# Substitutions in a minibinder against a four helix bundle protein

The target was a four helix bundle protein from the Patescibacteria group.

Target sequence: MAQKFRFRNFKVYNDAIDFRSKIKELVRKYFPKEEQYILVDQIIRAVNSIILNIAEGSDRGTDKDFALFLNRAHTSLCEVVSCLDIALSDGYISQSIYDEYVIKSTNLSDQITAFRRKLLTSPQK

Starting binder sequence: QPFLSPEELELLRRNRRLYFLFLSFIRLLRRTGLGFDFINSPNREELYREFRRHYPGDRPSEETFERIYQIFYNMFRRFMR

All complexes were modelled, so the structures and binding outcomes are predictions rather than measurements.

## Round 1: F36H

The starting design, the first baseline, had no reliable placement on the target, so Phe36 in its helix 3 had no assignable contacts. F36H was predicted to weaken binding. The variant with the smaller, more polar histidine was also unplaced, leaving no structural explanation, and it was dropped.

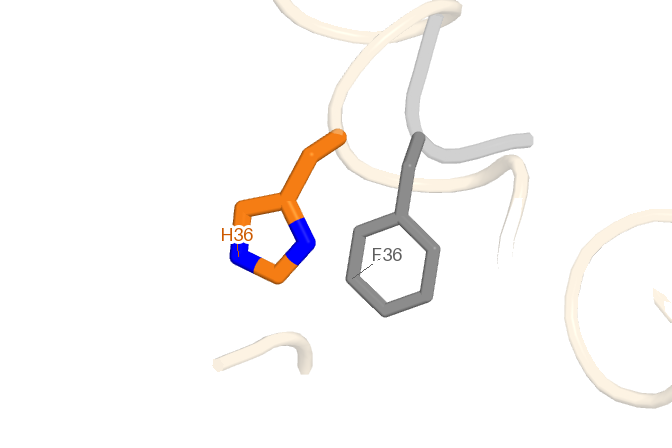
F36H, with the old binder overlaid on the new pose, the old side chain gray and the new one orange; no target residue (blue in close-ups) is near enough to appear. Only one of the repeated predictions is pictured each time, with dashes for its possible hydrogen bonds; the discussion ignores those that don't recur across predictions.

## Round 2: L9W + Y19Q + R31S + F76L

These substitutions fell in binder helices 1, 2 and 5, again at residues without defined partners. When introduced into this binder, they impaired predicted binding to the target. The complex stayed uncertain, no single substitution could be blamed, and the baseline was retained.

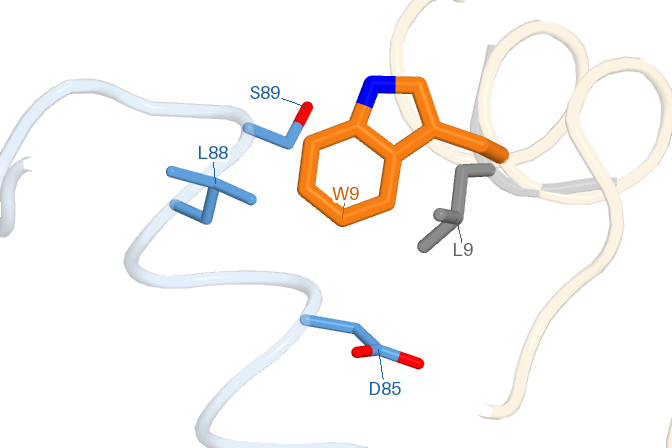
L9W, with the old binder overlaid on the new pose, beside target Asp85, Leu88 and Ser89.

## Round 3: M75F

Met75, in binder helix 5, likewise had no dependable contacts. Predicted affinity after M75F stood above that of the baseline. The binder now took a defined position, with its Phe75 against target Cys78, Val81 and Ser82. A rigid ring probably covered this patch of small side chains better than flexible methionine. The variant became the baseline.

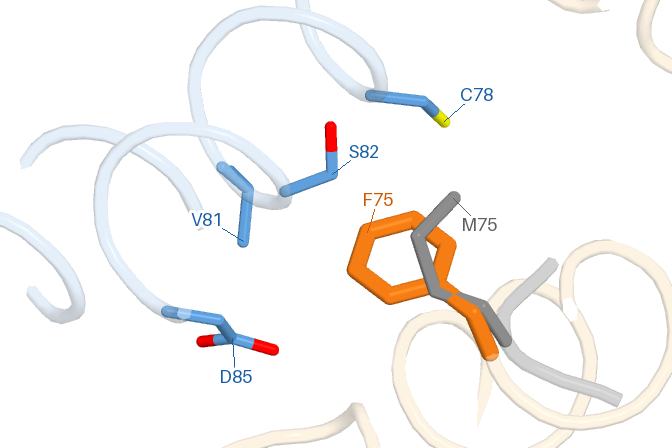
M75F with target Cys78, Val81, Ser82 and Asp85.

## Round 4: Q1E + L4I + D37E + F76M

In the binder's N-terminal loop, Gln1 grazed target Gln95 and Tyr98, while Leu4 lay against target Asp85 and made a backbone hydrogen bond to it. Binder Asp37 (helix 3) just reached target Arg116, and binder Phe76 (helix 5) rested on target Cys78. Predicted effect of the change on the binder's hold: tighter.

Binder Glu37 formed a salt bridge with target Arg116, plausibly through glutamate's extra reach. Binder Ile4 added target Ser82, and binder Arg30 met target Glu79, while positions 1 and 76 kept their partners. No substitution was isolated, and all were carried forward.

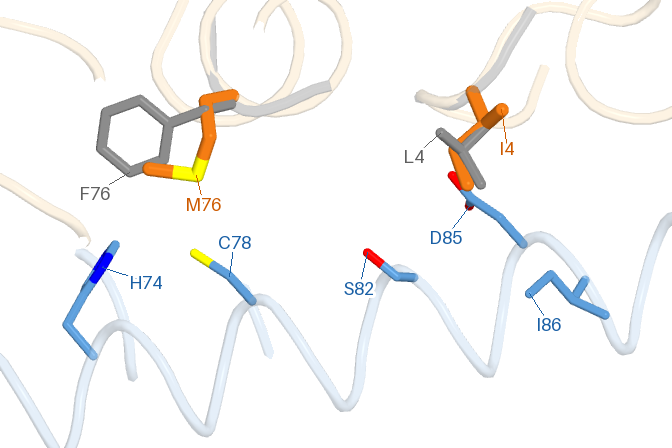
L4I and F76M with target His74, Cys78, Ser82, Asp85 and Ile86.

## Round 5: S24Q

Ser24, in binder helix 2, made no lasting contact with the target. Binding-wise, the S24Q variant was predicted to be impaired. Glutamine found no partner either, and binder Phe20 lost its contact with target Ile38. The effect may have been indirect, and serine stayed.

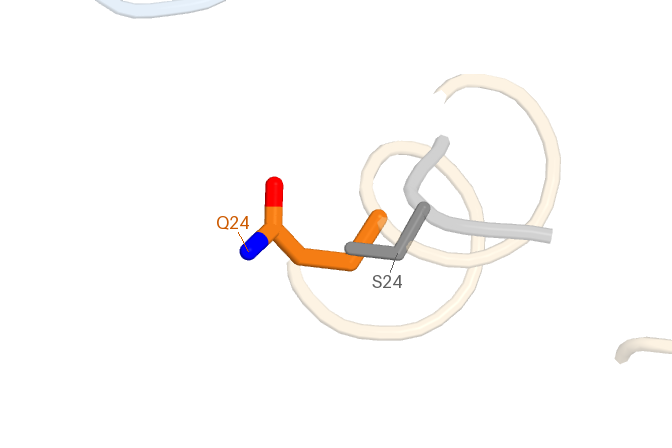
S24Q, with no target residue near enough to be drawn.

## Round 6: L23F

Leu23, in binder helix 2, touched target Gln42 and made a backbone hydrogen bond to it. Under L23F, predicted affinity for the target went up sharply.

Phe23 lacked that hydrogen bond but nestled among target Gln42, Glu79, Ser82, Cys83 and Ile86, suggesting that the larger ring filled space leucine had left open. Binder Tyr19 gained packing and a hydrogen bond with target Gln42, and binder Phe22 met target Ser82, although binder Arg30 left target Glu79. This became the baseline.

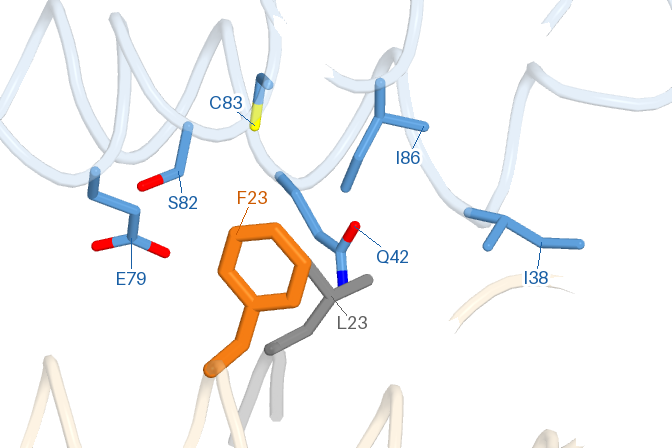
L23F with target Ile38, Gln42, Glu79, Ser82, Cys83 and Ile86.

## Round 7: E37R

Binder Glu37 had a hydrogen bond to target Asn71 and a salt bridge with target Arg116. E37R was predicted to weaken binding greatly.

Arg37 held no stable contact, probably because its positive charge opposed that of target Arg116, and the binder shifted. Its Arg16 paired with target Glu35 and Asp90, its Tyr19 traded target Ile38 and the Gln42 hydrogen bond for a bond to Ser82, and its Leu9 left target Asp85. The new pairings apparently did not compensate, and Glu37 was kept.

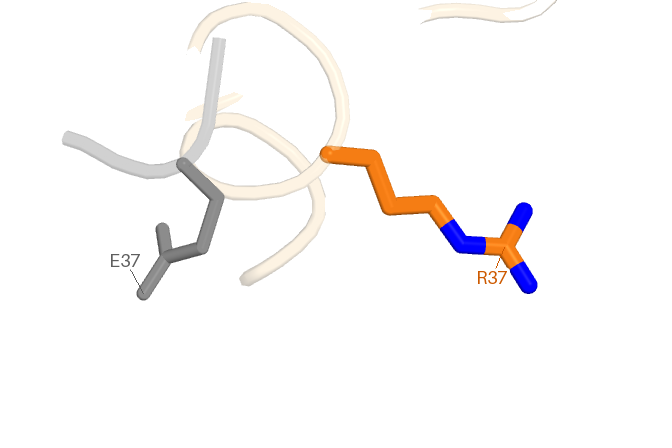
E37R, with the old binder overlaid on the new pose and no target residue within drawing range.

## Round 8: I4V + L9F + Y19F + R31E

Binder Ile4 contacted target Ser82 and Asp85, and binder Leu9 lay on target Asp85, Ile86 and Ser89. In binder helix 2, Tyr19 met target Ile38, Gln42 and Ile86, and Arg31 made a backbone hydrogen bond to target Arg72. When introduced together, the substitutions severely impaired predicted binding.

No trustworthy arrangement remained. Crowding at position 9 or loss of the tyrosine hydroxyl could have contributed, but the causes were inseparable. The set was discarded.

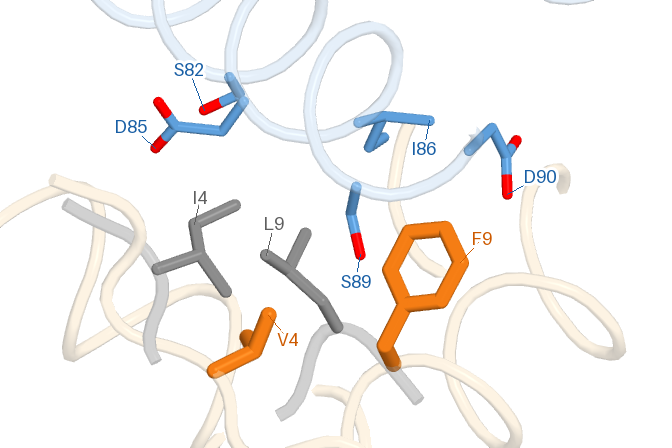
L9F and I4V with target Ser82, Asp85, Ile86, Ser89 and Asp90.

## Round 9: P2S + F3V + Y19R + R31D

In the binder's loop, Pro2 touched target Asp85 and Leu88, while Phe3 touched target Val81 and Val102 and made a backbone hydrogen bond to Asp85. Binder Tyr19 and Arg31 had the contacts just described. Computed affinity after these substitutions stood above that of the baseline.

Binder Ser2 kept target Asp85, and binder Val3 kept target Val81 and Asp85 while adding a backbone hydrogen bond to Tyr98. Binder Glu1 gained one to target Gln95, so smaller residues may have let the loop settle closer. Binder Arg19 retained only target Ile86, and binder Asp31 skimmed target Arg72. Elsewhere, binder Arg27 and Phe79 gained packing with target Glu79 and Thr106, respectively, and binder Phe22 left target Ser82. The gain belonged to the set, which was carried forward whole.

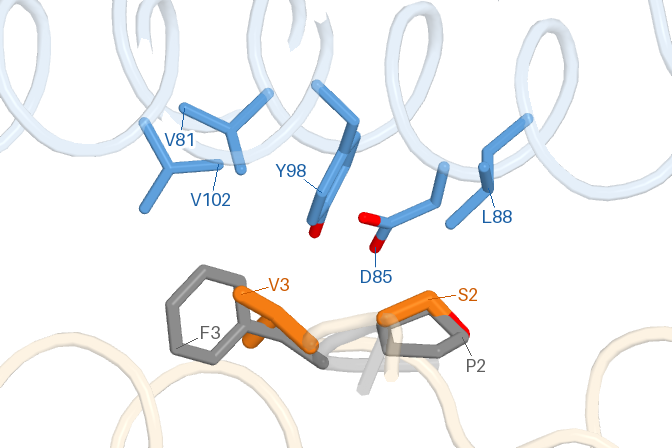
F3V and P2S with target Val81, Asp85, Leu88, Tyr98 and Val102.

## Round 10: F23A + R27Y + F36L + F79I

Binder Phe23 occupied its site by target Gln42 and Ile86, and binder Arg27 formed a salt bridge with target Glu79. Binder Phe36 lay against target Asn71, His74 and Arg116, while Phe79, in binder helix 5, covered target Leu77, Cys78, Val81, Ser105, Thr106 and Ser109. Expected effect of the change on the binder's hold: much looser.

The binder could no longer be placed with confidence. Removing these rings along with a charge pair probably cost too much, though the individual shares were unknown. The baseline stood.

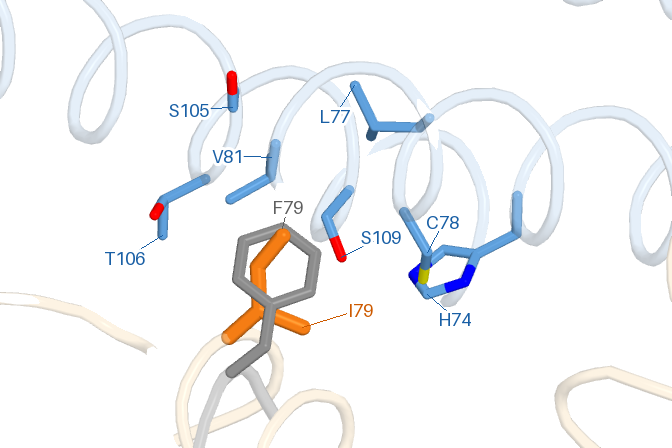
F79I with target His74, Leu77, Cys78, Val81, Ser105, Thr106 and Ser109.

## Round 11: R19F

Binder Arg19 leaned on target Ile86. In terms of predicted binding, the R19F variant was impaired. Phenylalanine touched the same residue and added nothing, while binder Gly35 lost its backbone hydrogen bond to target Asn71. The local contacts did not explain the decline, and Arg19 stayed.

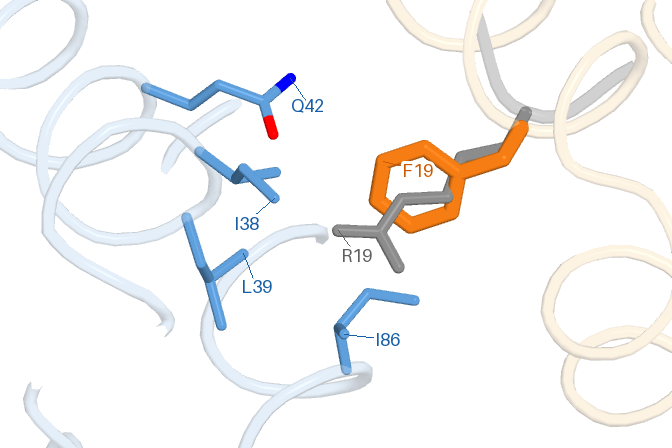
R19F with target Ile38, Leu39, Gln42 and Ile86.

## Round 12: E1Q + R19Y + D31R + F75M

Each substitution restored a starting residue. Binder Glu1, Arg19 and Asp31 had met target Gln95, Ile86 and, faintly, Arg72, respectively, and binder Phe75 had covered target Cys78 and Val81. Under these reversions, modelled affinity went down steeply.

Binder Gln1 and Arg31 kept the same partners, but Met75 lost target Val81. Binder Tyr19 regained its hydrogen bond to target Gln42, binder Glu37 regained its salt bridge, and binder Phe79 reached target His74. However, binder Phe23 and Arg27 lost packing against target Gln42 and Glu79, and binder Gly35 lost its bond to target Asn71. Round 3 made F75M a plausible contributor, though it was not isolated here. None was kept.

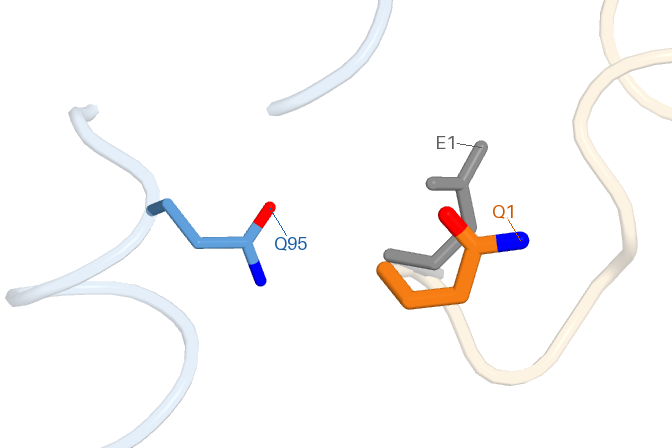
E1Q with target Gln95.

## Round 13: R13K + I26V + G33L + F75Y

Binder Arg13 (helix 1) brushed target Asp90, and binder Ile26 (helix 2) pressed on target Glu79. Gly33, in a binder loop, made a backbone hydrogen bond to target Asn71, and binder Phe75 sat on target Cys78 and Val81. The combination was predicted to weaken binding greatly.

The modelled complex was too uncertain to assign contacts. Leucine may have strained a glycine-dependent turn, or the tyrosine hydroxyl may have suited the nonpolar patch poorly. The baseline was unchanged.

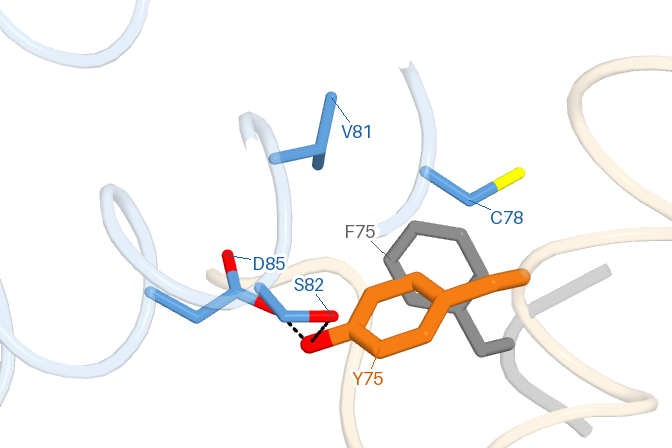
F75Y with target Cys78, Val81, Ser82 and Asp85.

## Round 14: I26P + R30G + L34G + F75Q

Binder Ile26 and Phe75 sat as before. Binder Arg30 (helix 2) lay along target Arg72 and Thr75, and binder Leu34 (helix 3) only just met target Asn71. When introduced into this binder, the substitutions strongly impaired computed binding.

No dependable binding mode emerged. Proline and glycine tend to destabilize helices, and glutamine removed an aromatic contact, so both fold and interface may have suffered. The variant was dropped.

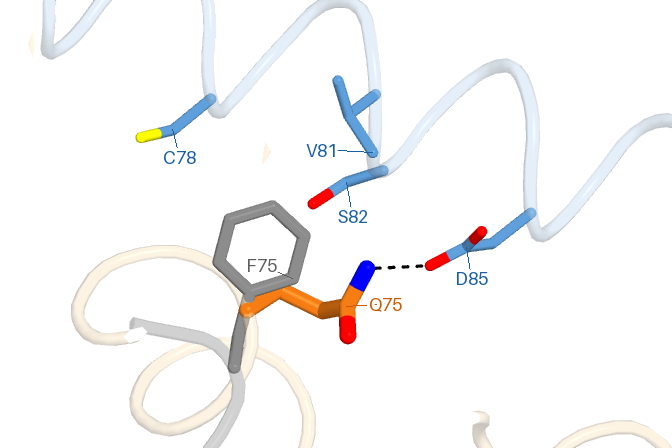
F75Q with target Cys78, Val81, Ser82 and Asp85.

## Round 15: S2F

Ser2, in the binder's N-terminal loop, rested on target Asp85. Predicted affinity after S2F stood below that of the baseline. Phenylalanine contacted target Leu88 and Ser89 instead, and binder Glu1 lost its backbone hydrogen bond to target Gln95. The bulky ring probably displaced the loop, and Ser2 was retained.

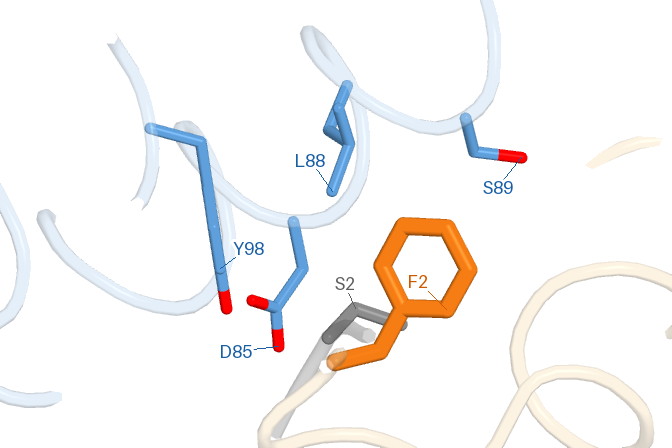
S2F with target Asp85, Leu88, Ser89 and Tyr98.

## Round 16: L29F

Leu29, in binder helix 2, made only glancing contact with target Thr75. L29F was predicted to weaken binding greatly. The binder lost its defined position, which so marginal a contact did not explain. The larger ring might have disturbed the binder's own packing, and leucine stayed.

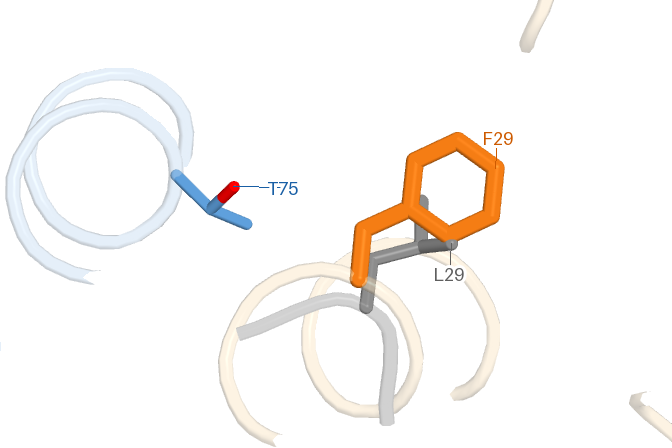
L29F with target Thr75.

## The resulting design

The best design came from round 9 and was predicted to bind far better than the start, with a confidently modelled interface. It carried Q1E + P2S + F3V + L4I + Y19R + L23F + R31D + D37E + M75F + F76M.

Final binder sequence: ESVISPEELELLRRNRRLRFLFFSFIRLLRDTGLGFEFINSPNREELYREFRRHYPGDRPSEETFERIYQIFYNFMRRFMR

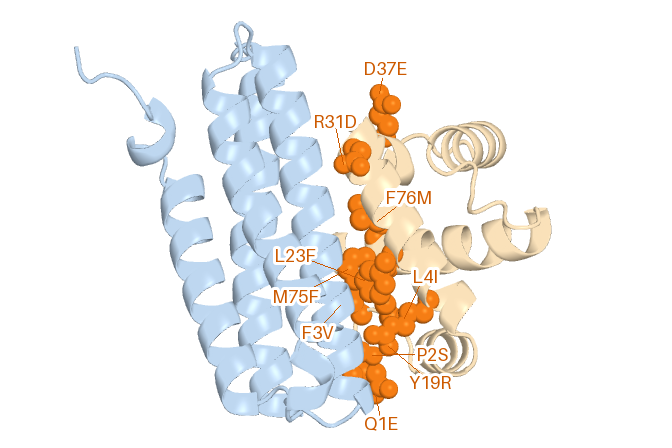
The whole final complex, with the target pale blue, the binder pale orange and side chains that differ from the start as orange spheres.

## What this target wants from a binder

The predictions favored phenylalanine at binder positions 23 and 75, each supported by a single substitution. The first fitted among target Gln42, Glu79, Ser82, Cys83 and Ile86, and the second covered target Cys78 and Val81. Binder Phe72, Met76 and Phe79 extended the nonpolar surface around target Cys78, and binder Phe36 and Met80 met target His74.

Around this core, the favored design laid its N-terminal loop along target Asp85, Gln95 and Tyr98 through backbone hydrogen bonds, with small Ser2 and branched Val3 and Ile4. Binder Leu9 and Arg19 touched target Ile86, binder Arg27 paired with target Glu79, and binder Gly33 and Gly35 made backbone hydrogen bonds to target Asn71. Most of these were not tested alone. Glutamate was strongly preferred to arginine at binder position 37, although its salt bridge was absent from the final interface.

The predictions argued against phenylalanine at binder positions 2, 19 and 29, glutamine at 24, and combinations that stripped the central rings or put proline and glycine into the contacting helices. Added aromatic bulk was favored only where it appeared to fill the central site.